Scientist: How does a nanobody grip a surface where tyrosines sit among charged side chains and polar loops? That is the problem at this site on an HNH endonuclease from Gammaproteobacteria.

The target is: MAAKTIKEINNKYSYTDENPGGKTDASLVSCAQCENYNELQYIYNEKLKPYIDKSKFTEQKAITALEETCNELKNPRKRTDFYKTLSTKLNITIE

The starting nanobody is: QVQLQESGGGLVQPGGSLRLSCAASGTTIRILPMGWYRQAPGKERELVASIKGERHIYYAESVEGRFTISRDNVKNTLYLQMNSLKPEDTAMYYCRDFFHESWGQGTQVTVSS

The two are predicted to dock like this:
């Protein structure tokens, strides 16, 4: 069932299963909610929303891309790989 | 554009303390994945400490128990409190914003008698 919100994506994952901690933890992307930190929401707001505001793609297309990226990249999800995969799916360049 | 500016480095005797600051602009760092790296002459840059959210903290084994990473959300500033400093801690210390993949310019810490 396709997610329509970032919360629906988050609900498919457990943070303790996603991020093992340690040296690389800050460099990894979690698809789950981490306490008061929602990485997917920050990626959406800071990296994708500007393109939605310019009508490059829709909100639903952005959420679908986030969901697909979470499904396609196995844990641990390197941030650089996550941003690269999103960039390809949405035909943009995420810095 | 995210900018990170470190400060608080200097010359200190072994056993001393310093607090490094990293003032961020262009973003709010509140709960973002942030960290401190250091690079000694002739060595690769190494992760010293990182923080994600409020409580997911990592310390390198060489500094655990002596260094504390924290942040002040009002001042939008990341800190590294360094206690019981050793000559081996001498390095350029860099602030890292993992979310934006941004670096600061660095602040020098020199520990010598």

Colleague: Every structure and binding outcome here comes from computation, not experiment. Numbering is sequential along each chain, without an antibody scheme. Each variant is compared with the incumbent, the best design so far.

Scientist: What does E54L do in CDR2?

Colleague: Predicted affinity is about the same, so the starting design stays. Glu54 hydrogen-bonds to target Asn36 and rests against it, while leucine keeps only the packing. Binder Lys52 also loses a backbone bond to target Leu28, but escapes the like charge of target Arg79. These changes may offset each other.

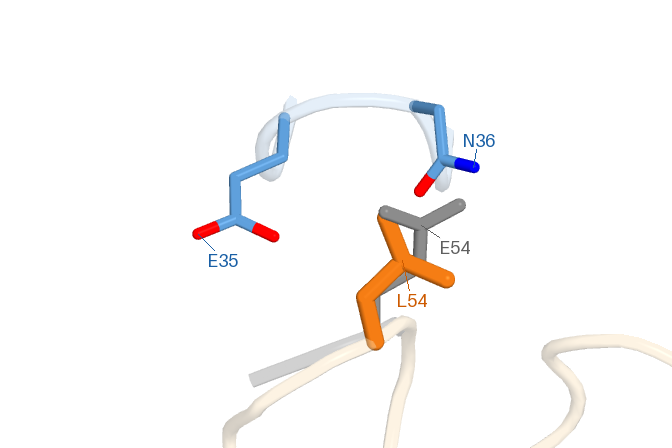
E54L beside target Glu35 and Asn36, with the old side chain gray, the new one orange and target residues blue. The close-ups each come from a single predicted structure, whose polar contacts are dashed; a bond that most other predictions lack is treated as absent in the text.

Scientist: And L32R+E101W, in CDR1 and CDR3?

Colleague: That pair lowers predicted affinity. Arg32 keeps leucine's contact with target Tyr42 and adds a salt bridge to target Glu46. Trp101 lies against target Arg79, Thr80 and Tyr83, where glutamate only grazed the last two. These added contacts don't explain the decline.

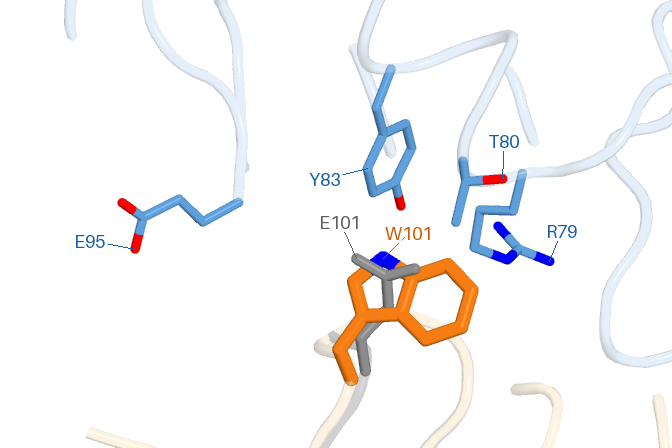
E101W with target Arg79, Thr80, Tyr83 and Glu95.

Scientist: What about I31N in CDR1?

Colleague: Predicted affinity is far lower. Ile31 nestles against target Asn36, Tyr37 and Tyr42. The asparagine variant has no reliable modelled pose, so the cause is unclear.

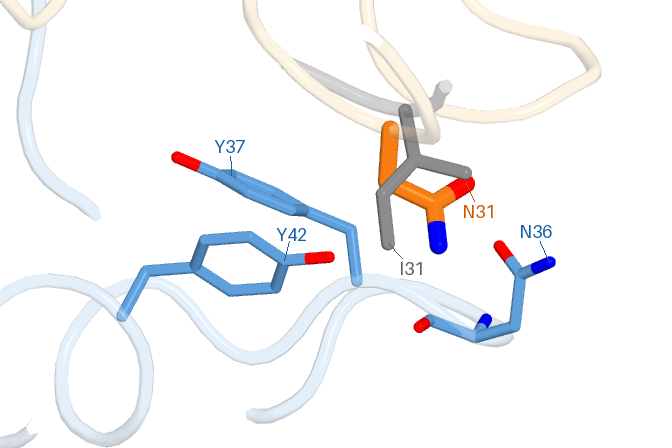
I31N overlaid on the earlier pose, near target Asn36, Tyr37 and Tyr42.

Scientist: And I31R?

Colleague: Again, much lower predicted affinity. A long, charged side chain replaces the isoleucine beside those target tyrosines, and no dependable pose shows where it goes.

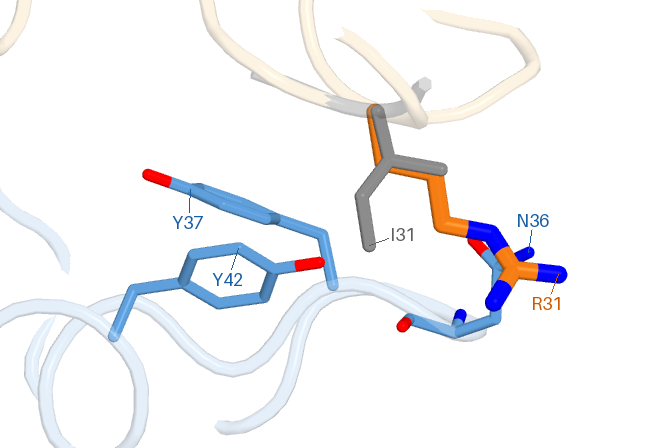
I31R overlaid on the earlier pose, near target Asn36, Tyr37 and Tyr42.

Scientist: How does L32V fare next door?

Colleague: Its predicted affinity is far lower. Leu32 leans on target Tyr42, whereas the variant can't be placed with confidence. Valine is shorter and branches nearer the backbone, so it may miss the ring or distort the loop.

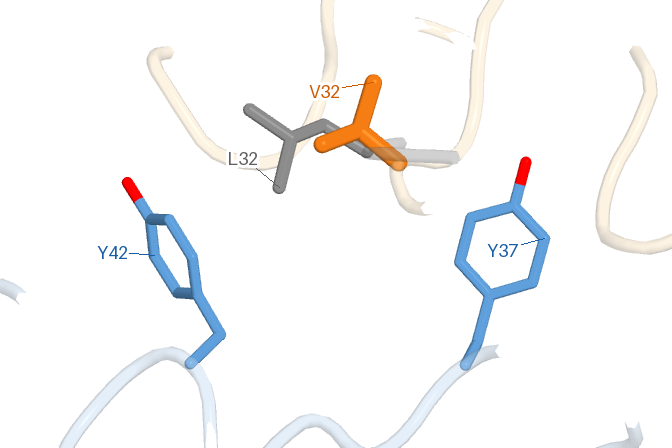
L32V beside target Tyr37 and Tyr42.

Scientist: Back in CDR2, what about E54I?

Colleague: Predicted affinity hardly moves, and the incumbent stands. Like leucine, isoleucine touches target Asn36 without glutamate's hydrogen bond, which suggests that bond contributes little overall.

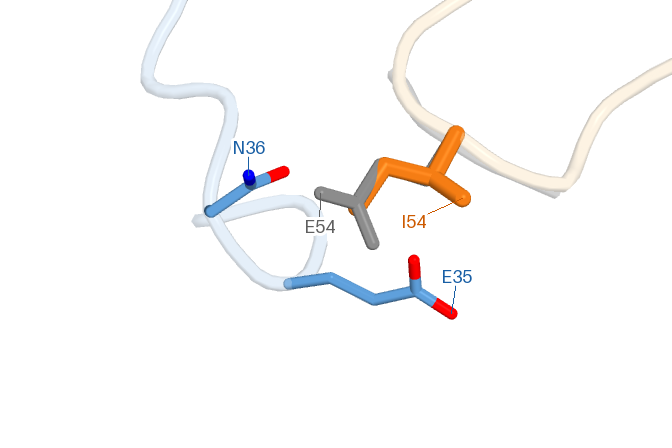
E54I beside target Glu35 and Asn36.

Scientist: And G53V+Y58F in the same loop?

Colleague: Together they give far lower predicted affinity. In the incumbent, Gly53 brushes target Tyr37, and Tyr58 lies on target Gly22 and Lys23. With no trustworthy pose, I can't separate the added bulk at 53 from the lost hydroxyl at 58.

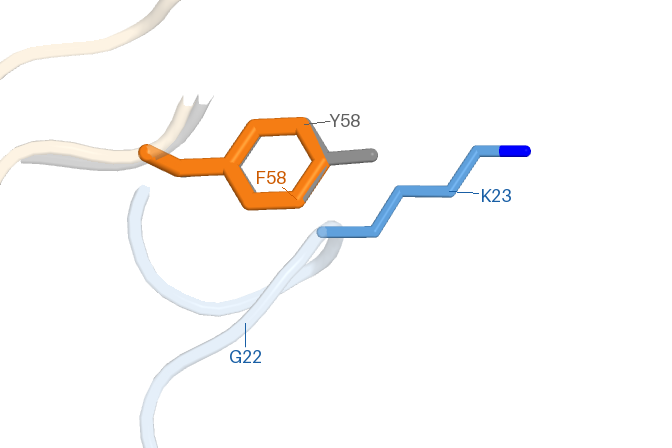
Y58F overlaid on the earlier pose, near target Gly22 and Lys23.

Scientist: What comes of E54L+H56R, also in CDR2?

Colleague: Predicted affinity is higher, and both swaps enter the incumbent. Arg56 retains histidine's packing against target Tyr15 and Cys34, adding a hydrogen bond to that tyrosine and a salt bridge to target Asp25. Leu54 still touches target Asn36. Since E54L alone is neutral, arginine probably supplies the gain, its long stem packing while its charged tip reaches the carboxylate.

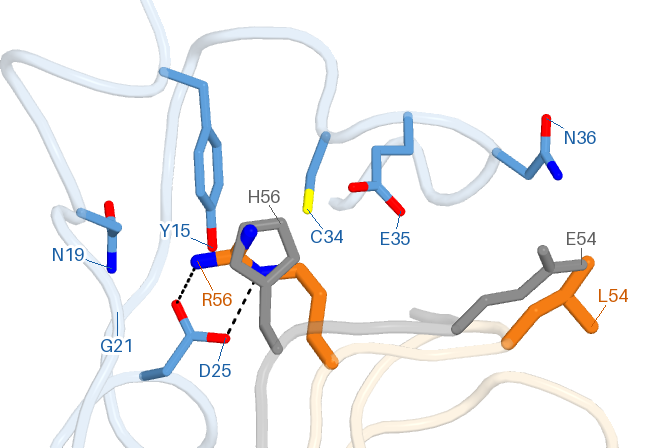
E54L+H56R with target Tyr15, Asp25, Cys34 and Asn36.

Scientist: What about I31L+G53F, spanning CDR1 and CDR2?

Colleague: Predicted affinity drops far below the new incumbent's. Ile31 contacts target Tyr37 and Tyr42, and Gly53 skims the former, but the variant has no credible pose. Either the shifted branching or the added ring could be responsible.

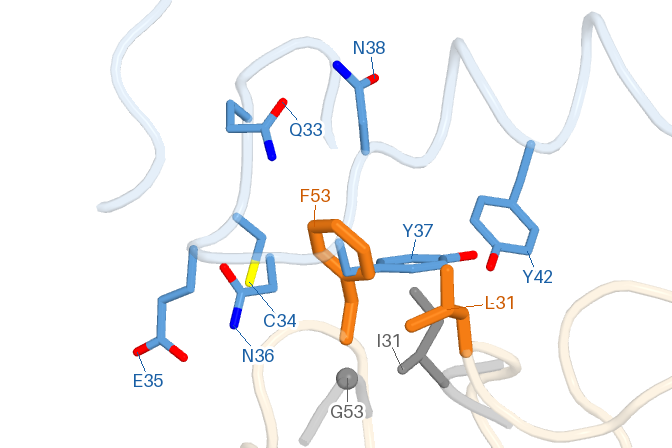
I31L+G53F overlaid on the earlier pose, near target Asn36, Tyr37 and Tyr42.

Scientist: And G53V by itself?

Colleague: It alone makes predicted affinity far lower, with no reliable pose. Glycine scarcely meets target Tyr37, so its value may lie in its small size or the backbone angles it allows. That could also explain both pairs that replace it.

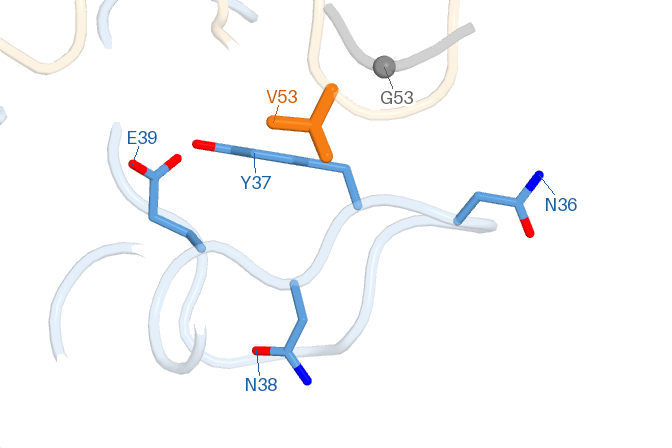
G53V overlaid on the earlier pose, near target Asn36, Tyr37, Asn38 and Glu39.

Scientist: R30D reverses a charge in CDR1. What happens?

Colleague: Predicted affinity comes out higher, so Asp30 is carried forward. Arginine has no stable target partner, while aspartate hydrogen-bonds to target Tyr42. A short acceptor seems better placed for the polar groups here.

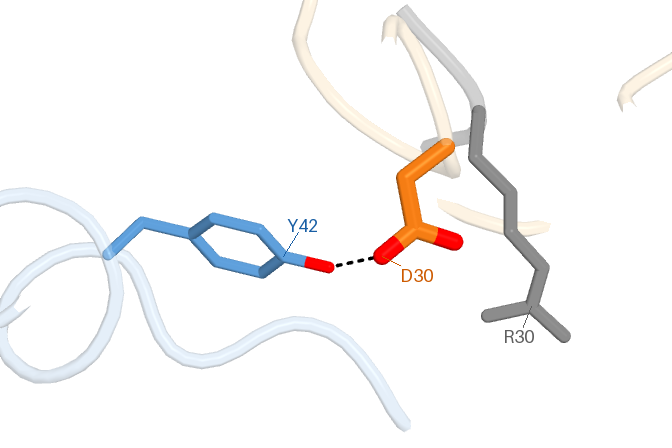
R30D beside target Tyr42.

Scientist: How about K52Y+R56Y in CDR2?

Colleague: Much lower predicted affinity, and no convincing pose. Lys52 bonds to the backbone of target Asp25 and Leu28, while Arg56 pairs with that aspartate's charge. Tyrosines remove both positive charges and add rigid rings, probably a poor match, though neither swap is isolated.

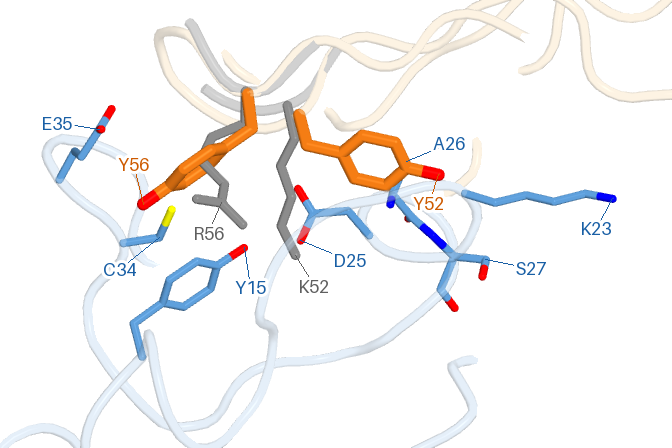
K52Y+R56Y overlaid on the earlier pose, near target Tyr15, Asp25 and Cys34.

Scientist: And I29Y in CDR1?

Colleague: Predicted affinity is lower. Neither side chain holds a steady contact with the target, so the contacts offer no explanation.

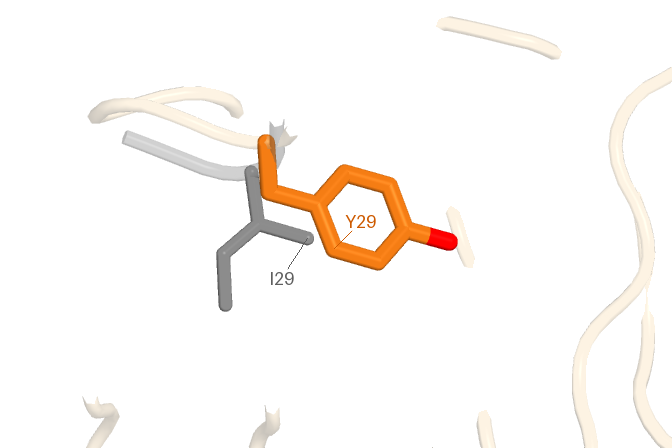
I29Y, with no target residue near enough to draw.

Scientist: What does P33W+F98W do across CDR1 and CDR3?

Colleague: It sharply lowers predicted affinity. Pro33 fits against target Ala26 and Tyr37, while Phe98 covers target Ala26 and Ser27 and bonds through its backbone to target Arg79. The variant's placement is uncertain, but two tryptophans may overcrowd that patch.

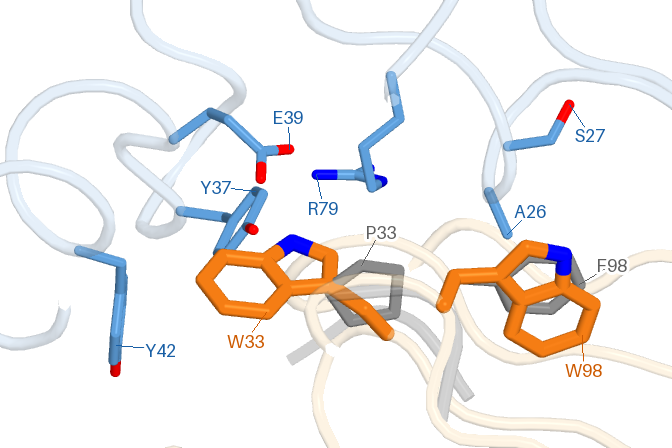
P33W+F98W overlaid on the earlier pose, near target Ala26, Ser27, Tyr37 and Arg79.

Scientist: What about L32Q in CDR1?

Colleague: Predicted affinity is essentially level, so leucine stays. Glutamine preserves the contact with target Tyr42 and hydrogen-bonds to target Glu46. The new bond may merely repay the cost of taking an amide out of water.

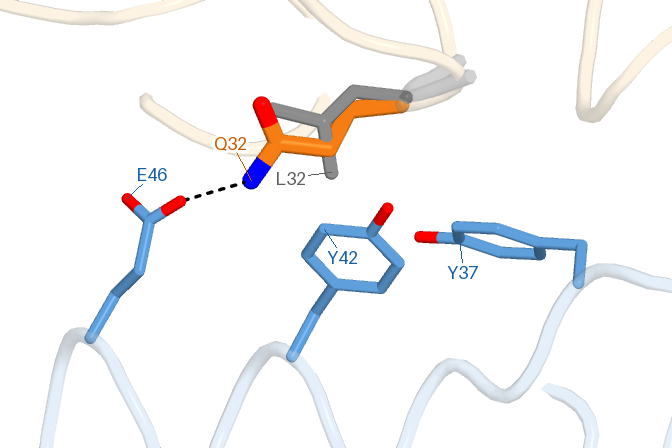
L32Q beside target Tyr37, Tyr42 and Glu46.

Scientist: And F99H in CDR3?

Colleague: Here predicted affinity is far lower. Phe99 lies along a target helix, touching Tyr42, Ile43, Glu46 and Lys47. Histidine keeps only the first of those, although it hydrogen-bonds to target Tyr37, Glu39 and Tyr83. Binder Asp30 and Ile31 also lose target Tyr42, and binder Glu101 loses its bond to target Thr80. The polar bonds apparently can't replace broad nonpolar packing.

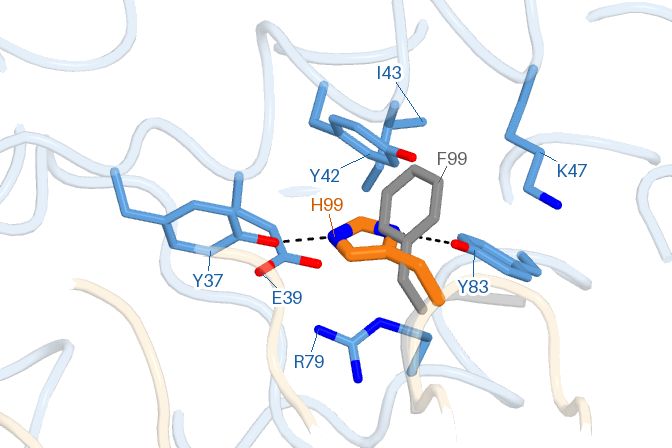
F99H with target Tyr37, Glu39, Tyr42, Ile43 and Tyr83.

Scientist: How does S50K fare in CDR2?

Colleague: It has much lower predicted affinity and no dependable pose. Ser50 only just reaches target Ala26, and there may be no room for a long, charged replacement.

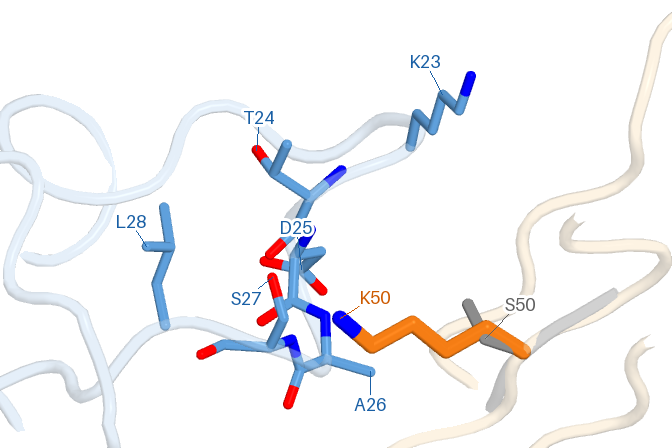
S50K overlaid on the earlier pose, near target Lys23, Asp25 and Ala26.

Scientist: What about I31K+L32W in CDR1?

Colleague: Predicted affinity is lower. Lys31 keeps isoleucine's contact with target Tyr42 but loses target Asn36 and Tyr37, while Trp32 reaches target Glu46 as well as Tyr42. Binder Lys52 gains bonds to target Asn19 and Asp25, but binder Asp30 loses target Tyr42 and binder Arg56 loses target Cys34. Neither swap can be blamed alone.

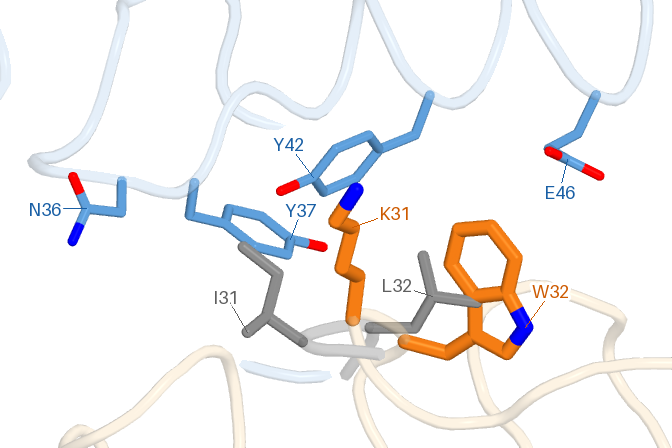
I31K+L32W with target Asn36, Tyr37, Tyr42 and Glu46.

Scientist: And I31G?

Colleague: Higher predicted affinity makes this the incumbent. Glycine gives up isoleucine's packing and merely grazes target Asn36 and Tyr37. Binder Asp30 switches its hydrogen bond from target Tyr42 to Asn36, and binder Lys52 gains packing against target Tyr15 and Cys34, though CDR3 loses bonds to target Thr80 and Tyr83. Perhaps glycine lets the loops settle in a way the larger replacements can't.

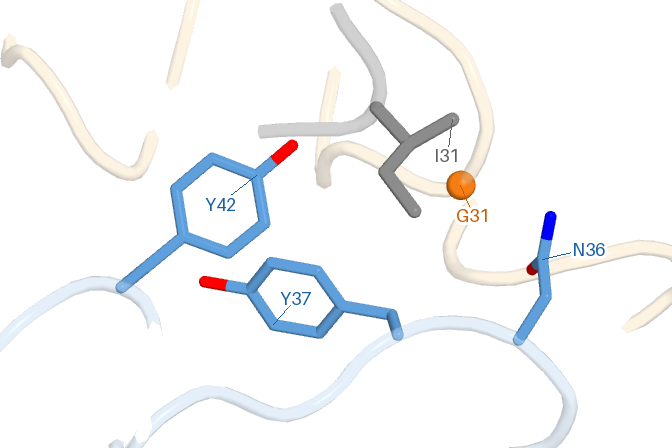
I31G beside target Asn36, Tyr37 and Tyr42.

Scientist: Which design is best overall?

Colleague: The one carrying R30D+I31G+E54L+H56R. Its predicted affinity is far higher than the starting design's, and its interface is modelled with confidence.

Its sequence is: QVQLQESGGGLVQPGGSLRLSCAASGTTIDGLPMGWYRQAPGKERELVASIKGLRRIYYAESVEGRFTISRDNVKNTLYLQMNSLKPEDTAMYYCRDFFHESWGQGTQVTVSS

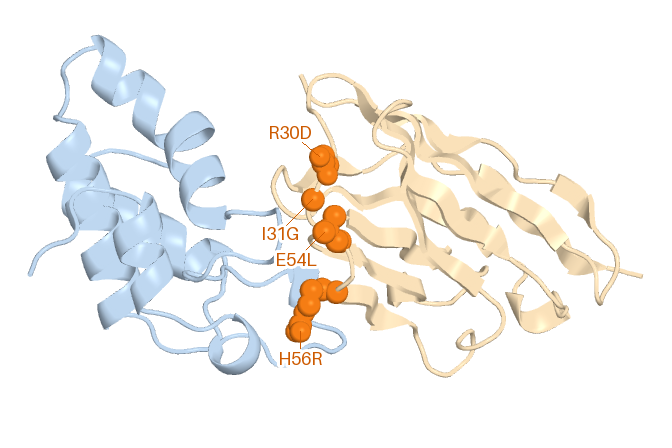
The final complex, with the target pale blue, the binder pale orange and side chains that differ from the start as orange spheres.

Scientist: So what does this target want from a binder?

Colleague: The predictions favor long, positive side chains at binder positions 52 and 56, serving target Asp25 and nearby backbone while packing against target Tyr15 and Cys34. They favor phenylalanine at binder 99 along the target helix, and leucine or glutamine at binder 32 against target Tyr42. Binder Pro33 and Phe98 cover target Ala26, while binder Tyr58 and framework Leu47 meet target Lys23.

In CDR1, a short acceptor at 30 beside glycine at 31 does best, and in CDR2, position 54 tolerates glutamate, leucine or isoleucine. The predictions argue against enlarging binder Gly53, and against tyrosine at 29, asparagine or arginine at 31, valine at 32, lysine at 50 and histidine at 99. They favor new polar bonds chiefly where the surrounding packing survives.